Q: What chemical problem does this site pose for a binder?

A: The target, a DUF6894 domain-containing protein from Alphaproteobacteria, presents a helix that mixes polar, charged and hydrophobic side chains, bordered by strands and a partly hydrophobic loop. A nanobody has to cover the nonpolar patches without leaving nearby charges buried and unpaired.

Q: The target sequence is: MPKYFIDVAEGTHFIEDEVGTILPDRESGRQVALQSLSDMIKEDLPTGENQTFIATVRDEQGEESYCAKITLSARSSTPLA

The starting nanobody is: QVQLVESGGGLVQPGRSLRLSCAASGYTGRISWMAWYRQAPGKQRELVASILNDGLINYADSVKGRFTISRDNGKNTVYLQMNSLKPEDTAVYYCNVMVGRYWGQGTQVTVSS

Folding the sequences together gives this model.
Amino acid sequence: MPKYFIDVAEGTHFIEDEVGTILPDRESGRQVALQSLSDMIKEDLPTGENQTFIATVRDEQGEESYCAKITLSARSSTPLA
Amino acid sequence: QVQLVESGGGLVQPGRSLRLSCAASGYTGRISWMAWYRQAPGKQRELVASILNDGLINYADSVKGRFTISRDNGKNTVYLQMNSLKPEDTAVYYCNVMVGRYWGQGTQVTVSS
Repeated sequence: MPKYFIDVAEGTHFIEDEVGTILPDRESGRQVALQSLSDMIKEDLPTGENQTFIATVRDEQGEESYCAKITLSARSSTPLA
Repeated sequence: QVQLVESGGGLVQPGRSLRLSCAASGYTGRISWMAWYRQAPGKQRELVASILNDGLINYADSVKGRFTISRDNGKNTVYLQMNSLKPEDTAVYYCNVMVGRYWGQGTQVTVSS
């Protein structure tokens, strides 16, 4: 089965996947990337800030096969602390 | 901060079984990605088994049919049932949650006569 590397970024913080994972196809890589973004957003949601989350799937040759970006933009009727 | 507590490793003879557990705490939602990796001496860390949120399960070819990953419904705990253990399964086994983000301390599994 093919090996994929799933890198993640939260704002300016970047985490390179140096280990990789074996998945049956590119569609599975897409699903893992999207669910990784879901996990990151759930962890950071209590802050309520504007935030950008990026997940990038690289193949064994180092080529990007998928990239997903989620931007959180939030507004309050009163200023956030 | 997600904290991982692993258990279940040990020394066993070939053909025997072990069950690994990893409990994640410090996170109140459901974690989507939970996985077991292993690292044998002199080798790179490799995926053993993964489970994604809705039951997308993958195994390394070397463990298919012998190992079973599962998770506890209602808490963030992942298991690895390791049957028919072989000497080549000897490694430190690591729990991983949130795709490479949080790692357990590792638990030694040694399969030897």

How are its variants judged?

A: All structures and outcomes here are computed, with each effect inferred by comparing the scores of predicted interfaces. Every mutation is made in the nanobody and judged against the reference, the best design so far. Numbering is sequential along each chain, with no antibody scheme.

Q: In CDR1, W33 rests against the target's T21 and V32. What does W33Y do?

A: Predicted affinity decreases, and the variant has no reliable binding geometry. Tyrosine is still aromatic, but its smaller ring may not span the gap between the target's loop and helix as the indole does.

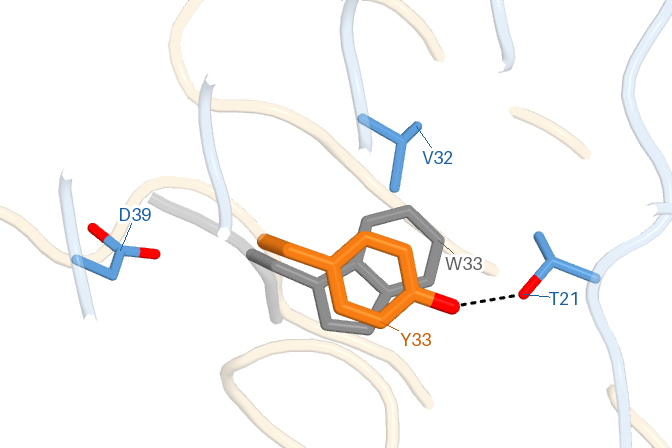
W33Y near target T21, V32 and D39, with the old side chain gray, the new one orange and target residues blue. These views use one predicted model apiece and draw its polar contacts as dashes; the description keeps to bonds found in a majority of the models.

Q: Y102, in CDR3, lies against the target's E43 and hydrogen-bonds to it. What about Y102R?

A: The modelled interface improves, and this variant becomes the reference. R102 forms a salt bridge with E43, so charge pairing is the likely benefit. Elsewhere, the binder's V2 gains a backbone hydrogen bond to E43 and its Y27 gains a hydrogen bond and packing with target D39, while its R30 loses a backbone bond to target K42.

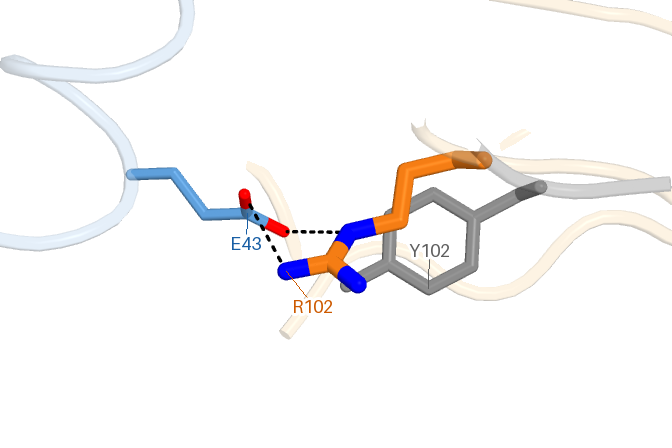
Y102R beside target E43.

Q: M98, also in CDR3, nestles among the target's D39, M40 and E43. How does M98Y fare?

A: It comes out far behind in the prediction, with no dependable placement on the target. A flexible methionine can follow the helix surface, whereas a broad, rigid ring probably cannot fit the same space.

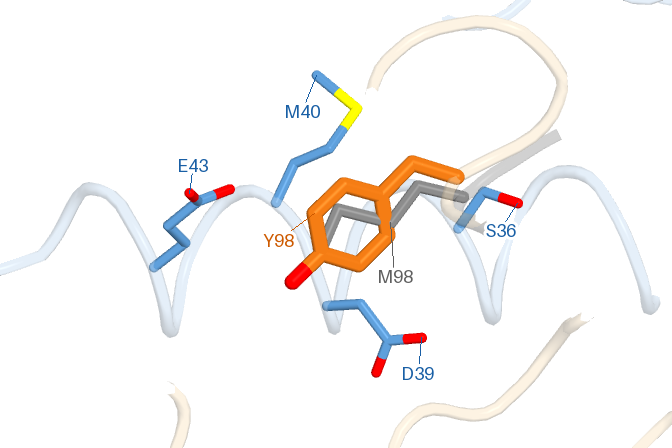
M98Y with target S36, D39, M40 and E43.

Q: R30 in CDR1 now only grazes the target's D39 and K42. What happens with R30K?

A: Predicted affinity is essentially unchanged, and the reference stays. Lysine is just as marginal to the interface, which suggests that the form of the positive charge matters little here.

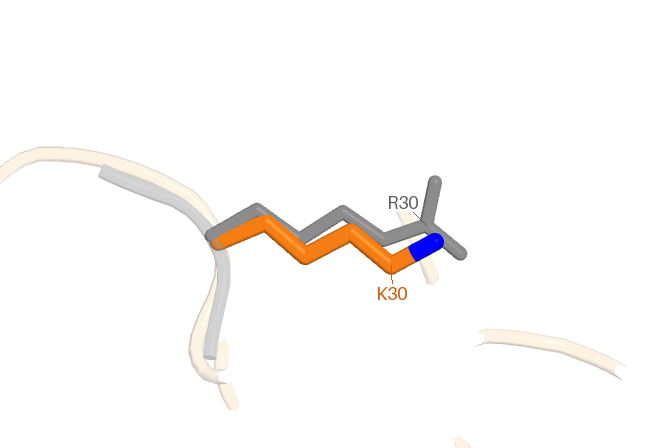
R30K, with no target residue close enough to be drawn.

Q: S32 in CDR1 touches the target's Q35, hydrogen-bonds to Q35 and D39, and also holds D39 through a backbone bond. And S32H?

A: This variant is inferior by the score. Histidine contacts both residues and keeps the bonds to D39, but the bond to Q35 goes. The binder's L52 also loses target Q31, and its L56 loses target S28, so the larger side chain may be nudging CDR2 off the helix.

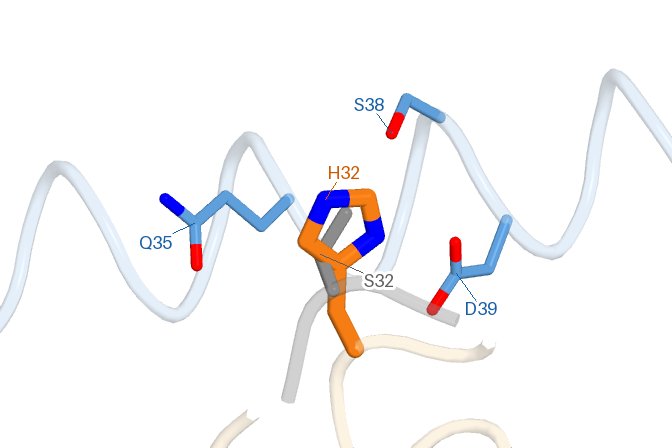
S32H with target Q35, S38 and D39.

Q: R101 in CDR3 forms salt bridges with the target's E10 and E43 and leans on M40 and F53. What does R101K change?

A: The prediction puts it about level, so arginine stays. Lysine keeps both bridges, adds one to target D44, and touches I15 and M40 instead of M40 and F53. The binder's Y27 loses its bond to the side chain of target D39. Either cation appears to serve this acidic cluster.

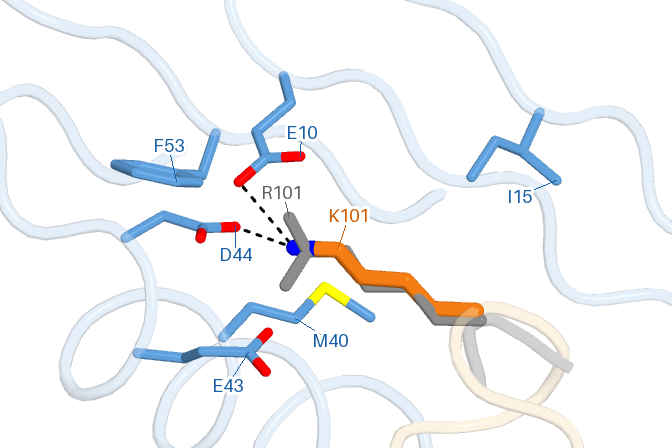
R101K among target E10, I15, M40, E43, D44 and F53.

Q: What if W33, lying on the target's T21 and V32, is mutated by W33K?

A: That is expected to reduce affinity sharply, and the binder's position becomes uncertain. Lysine removes the broad ring and would bring a charge to a largely nonpolar patch, both plausible costs.

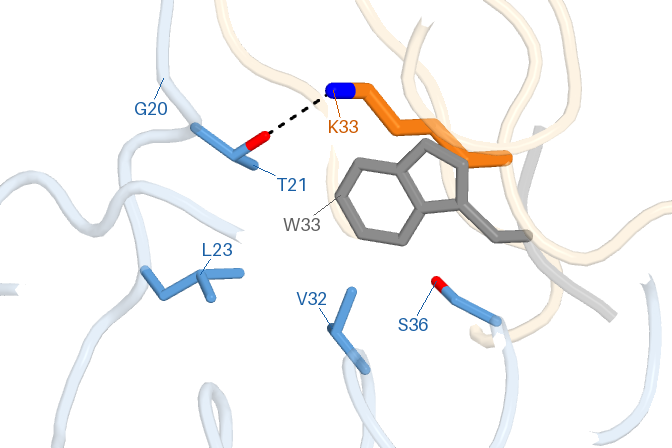
W33K with target G20, T21, L23, V32 and S36.

Q: L56, in CDR2, meets the target's P24 and S28. How does L56F compare?

A: The modelled interface deteriorates severely, leaving no trustworthy arrangement to inspect. Both side chains are hydrophobic, so shape is the likelier problem: there may be too little room for a phenyl ring.

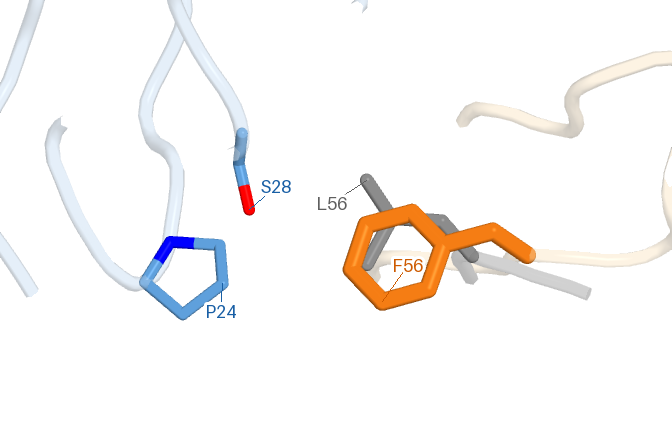
L56F beside target P24 and S28.

Q: And W33M, in place of the tryptophan that covers target T21 and V32?

A: Predicted affinity decreases steeply, and no convincing complex emerges. Methionine is uncharged and hydrophobic, so the charge in W33K is unlikely to be the whole explanation. The missing flat surface probably matters too.

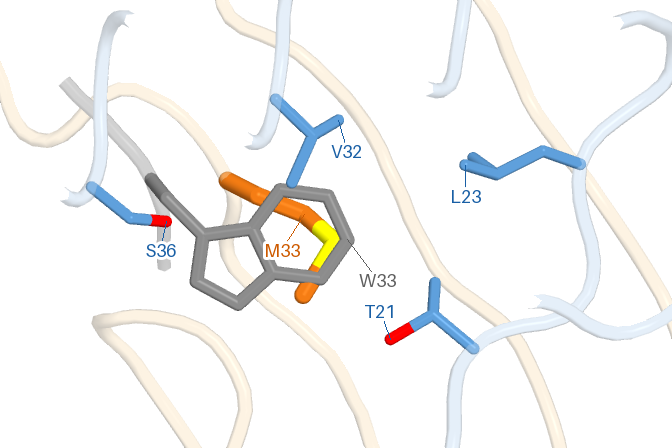
W33M with target T21, L23, V32 and S36.

Q: The reference's R102 pairs with the target's E43. What follows from R102L?

A: It comes out behind in the prediction. Leucine makes no lasting contact with the target. The binder's R30 regains its backbone bond to K42, but V2 loses its bond to E43, Y27 its side-chain bond to D39, and M98 its contact with M40. This largely reverses the shifts seen with Y102R and supports a role for the salt bridge.

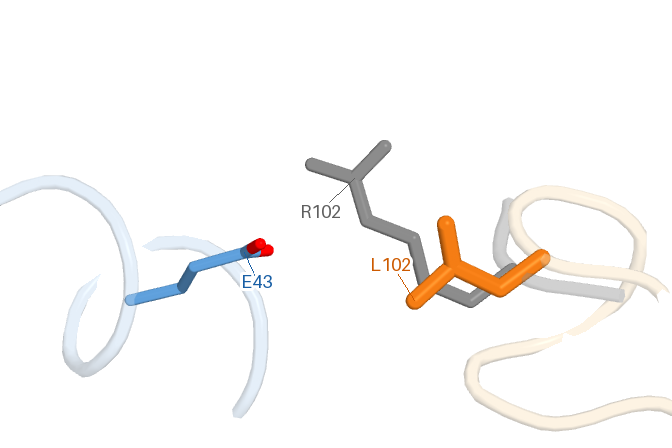
R102L beside target E43.

Q: Y27 in CDR1 lies along the target's D39, K42 and E43, and hydrogen-bonds to both the backbone and side chain of D39. What is the effect of Y27F?

A: It is expected to reduce affinity, and the docking becomes unreliable. Only the hydroxyl is removed, so its hydrogen bonding probably helps position the ring. The bond to the D39 backbone may matter more, since R101K loses the other at no evident cost.

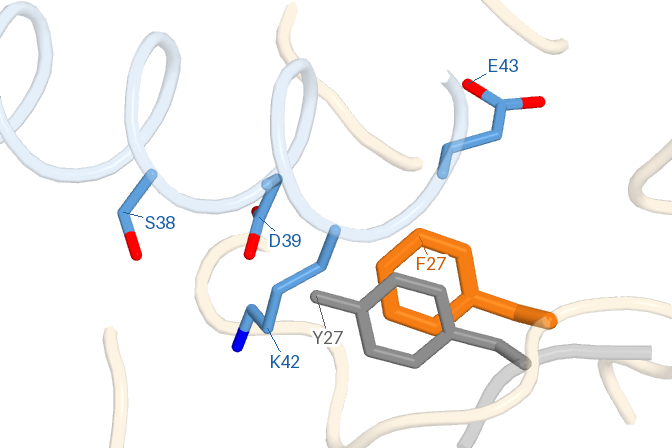
Y27F with target S38, D39, K42 and E43.

Q: L52 in CDR2 sits against Q31, V32 and Q35 on the target's helix. What about L52T?

A: The variant is inferior by the score. Threonine keeps no consistent contact, probably because it is too short. The losses spread: the binder's W33, L56 and R101 let go of target T21, S28 and F53, respectively.

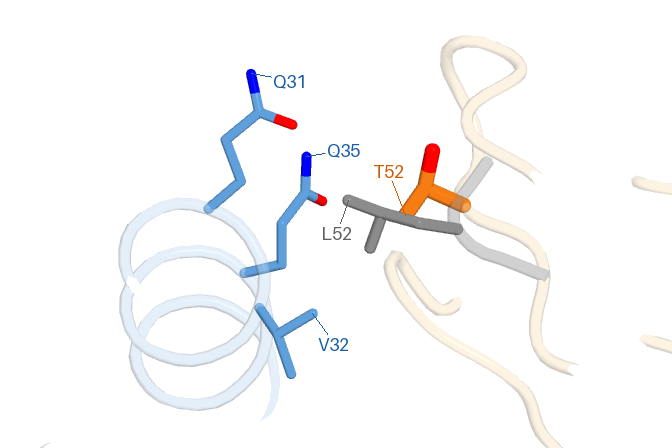
L52T with target Q31, V32 and Q35.

Q: S32 hydrogen-bonds to the target's Q35 and D39. How does S32A do?

A: Predicted affinity holds about steady, and the reference keeps serine. Alanine gives up the side-chain hydrogen bonds but still touches Q35 and retains the backbone bond to D39. Taken with S32H, this suggests that small size counts for more than the hydroxyl.

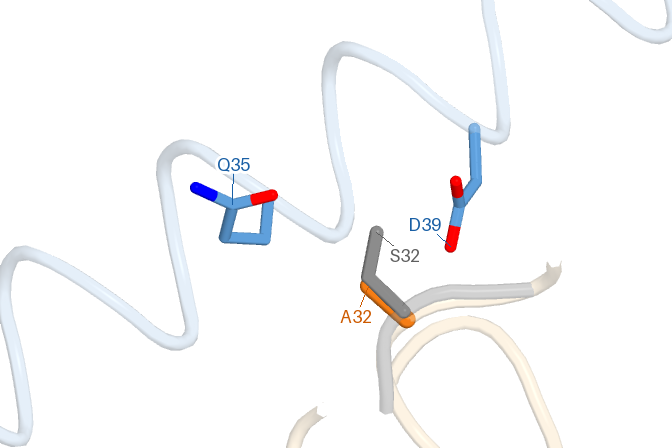
S32A beside target Q35 and D39.

Q: I31, in CDR1, only brushes the target's D39. What does I31A do?

A: The modelled interface deteriorates badly, and the binder finds no well-defined placement. Its target contacts do not explain this. Isoleucine may support the shape of CDR1 from within, but that is conjecture.

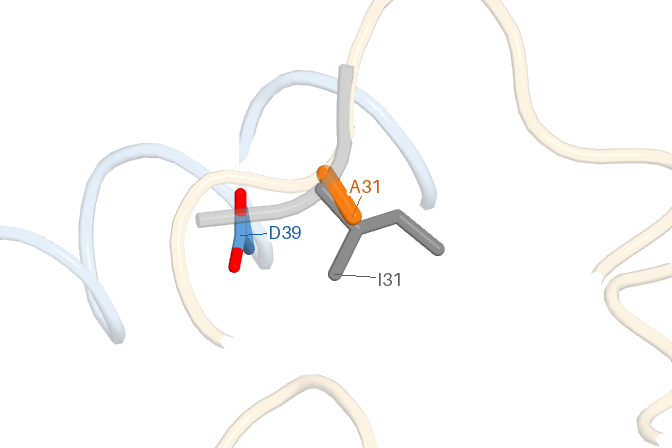
I31A near target D39.

Q: Back at L52, against the target's Q31, V32 and Q35, how does L52Y fare?

A: It falls far behind in the prediction, without a credible bound arrangement. Tyrosine may be too bulky where threonine seems too short, which points to a medium-sized hydrophobic side chain as the better fit.

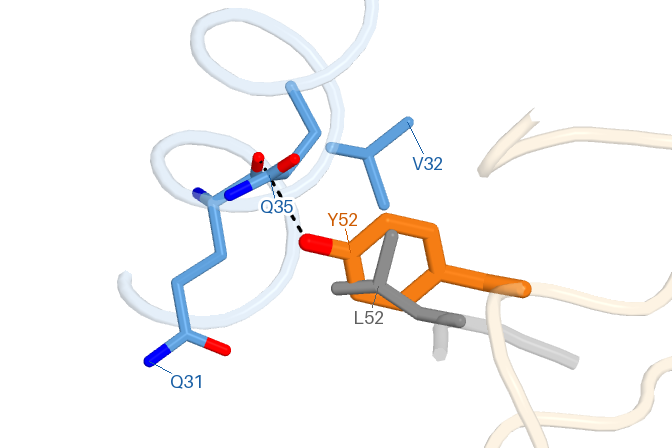
L52Y with target Q31, V32 and Q35.

Q: What does W33L do at the contact with target T21 and V32?

A: Predicted affinity decreases greatly, and the complex cannot be modelled with confidence. Leucine, like methionine, offers hydrophobicity without a ring. Tyrosine is the least damaging replacement, consistent with a need for a large, flat aromatic face.

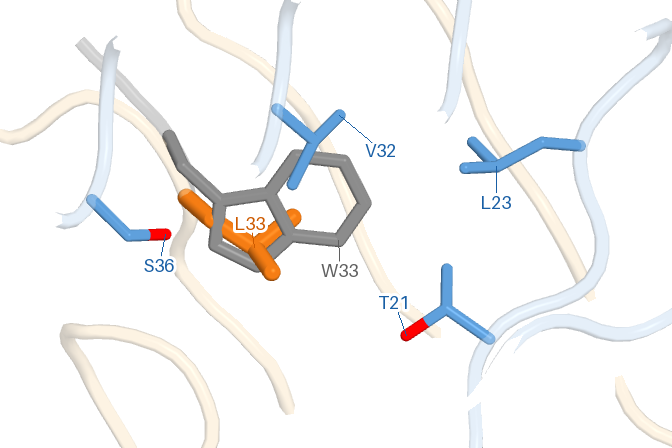
W33L with target T21, L23, V32 and S36.

Q: G29 in CDR1 has no persistent contact with the target. What about G29Y?

A: It is expected to enhance affinity, and it joins Y102R in the reference. The new ring lies against the target's K42, whose long aliphatic stem and charged tip can both suit an aromatic neighbour. That contact apparently outweighs the loss of the binder's Y27 bond to the D39 side chain and its S32 bond to Q35.

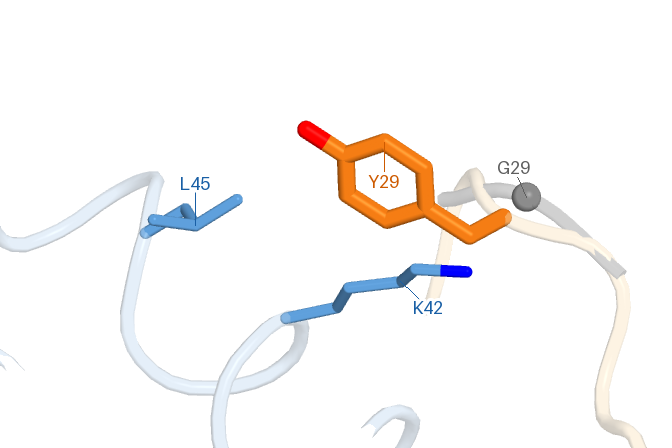
G29Y with target K42 and L45.

Q: N58, in CDR2, touches the target's L23. How does N58T compare?

A: It is superior by the score and is carried forward. Threonine contacts the target's M1, I22 and L23 and hydrogen-bonds to the I22 backbone. Its methyl and hydroxyl plausibly suit a hydrophobic loop with exposed backbone. The binder's framework Y37 also gains a bond to the backbone of target G20, although L56 loses target S28 and V99 loses target V32.

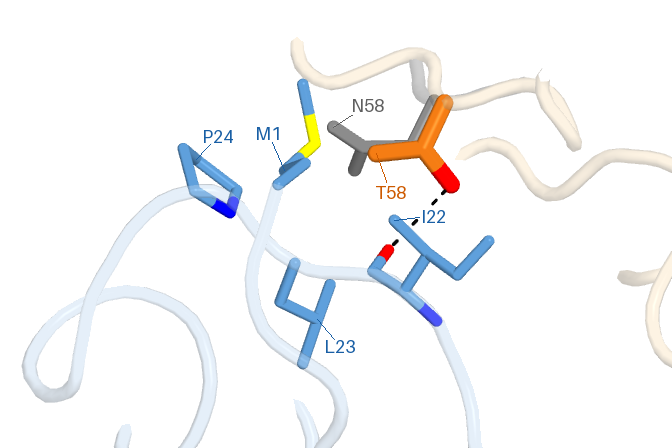
N58T with target M1, I22, L23 and P24.

Q: Which design is best overall?

A: G29Y+N58T+Y102R comes out far ahead of the start in the prediction, with a confidently modelled interface. Its sequence is: QVQLVESGGGLVQPGRSLRLSCAASGYTYRISWMAWYRQAPGKQRELVASILNDGLITYADSVKGRFTISRDNGKNTVYLQMNSLKPEDTAVYYCNVMVGRRWGQGTQVTVSS

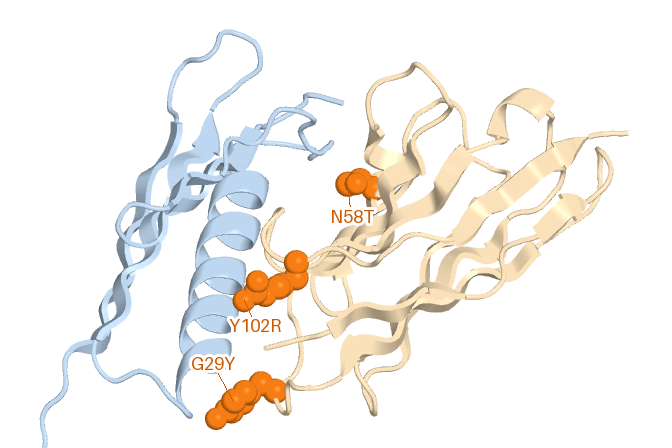
The final complex, with the target pale blue, the binder pale orange and side chains that differ from the start as orange spheres.

Q: What does this target want from a binder?

A: The predictions favor positive charge facing the target's acidic cluster: arginine at binder position 102 for E43, and arginine or lysine at 101 for E10, E43 and D44. Along the helix, they favor Y27 with its hydroxyl reaching D39, Y29 against K42, a flexible M98 by M40, a small residue at 32, and L52 over Q31, V32 and Q35. Toward the target's loop, they favor W33 spanning T21 and V32, L56 at P24, and T58 against I22 and L23.

They disfavor every tested substitute for W33, aromatic rings at binder positions 52, 56 and 98, histidine at 32, phenylalanine at 27, leucine at 102, and shortening L52 or I31. Added bulk helps in the models at position 29, where glycine leaves room, but not where a side chain already lies snugly against the target.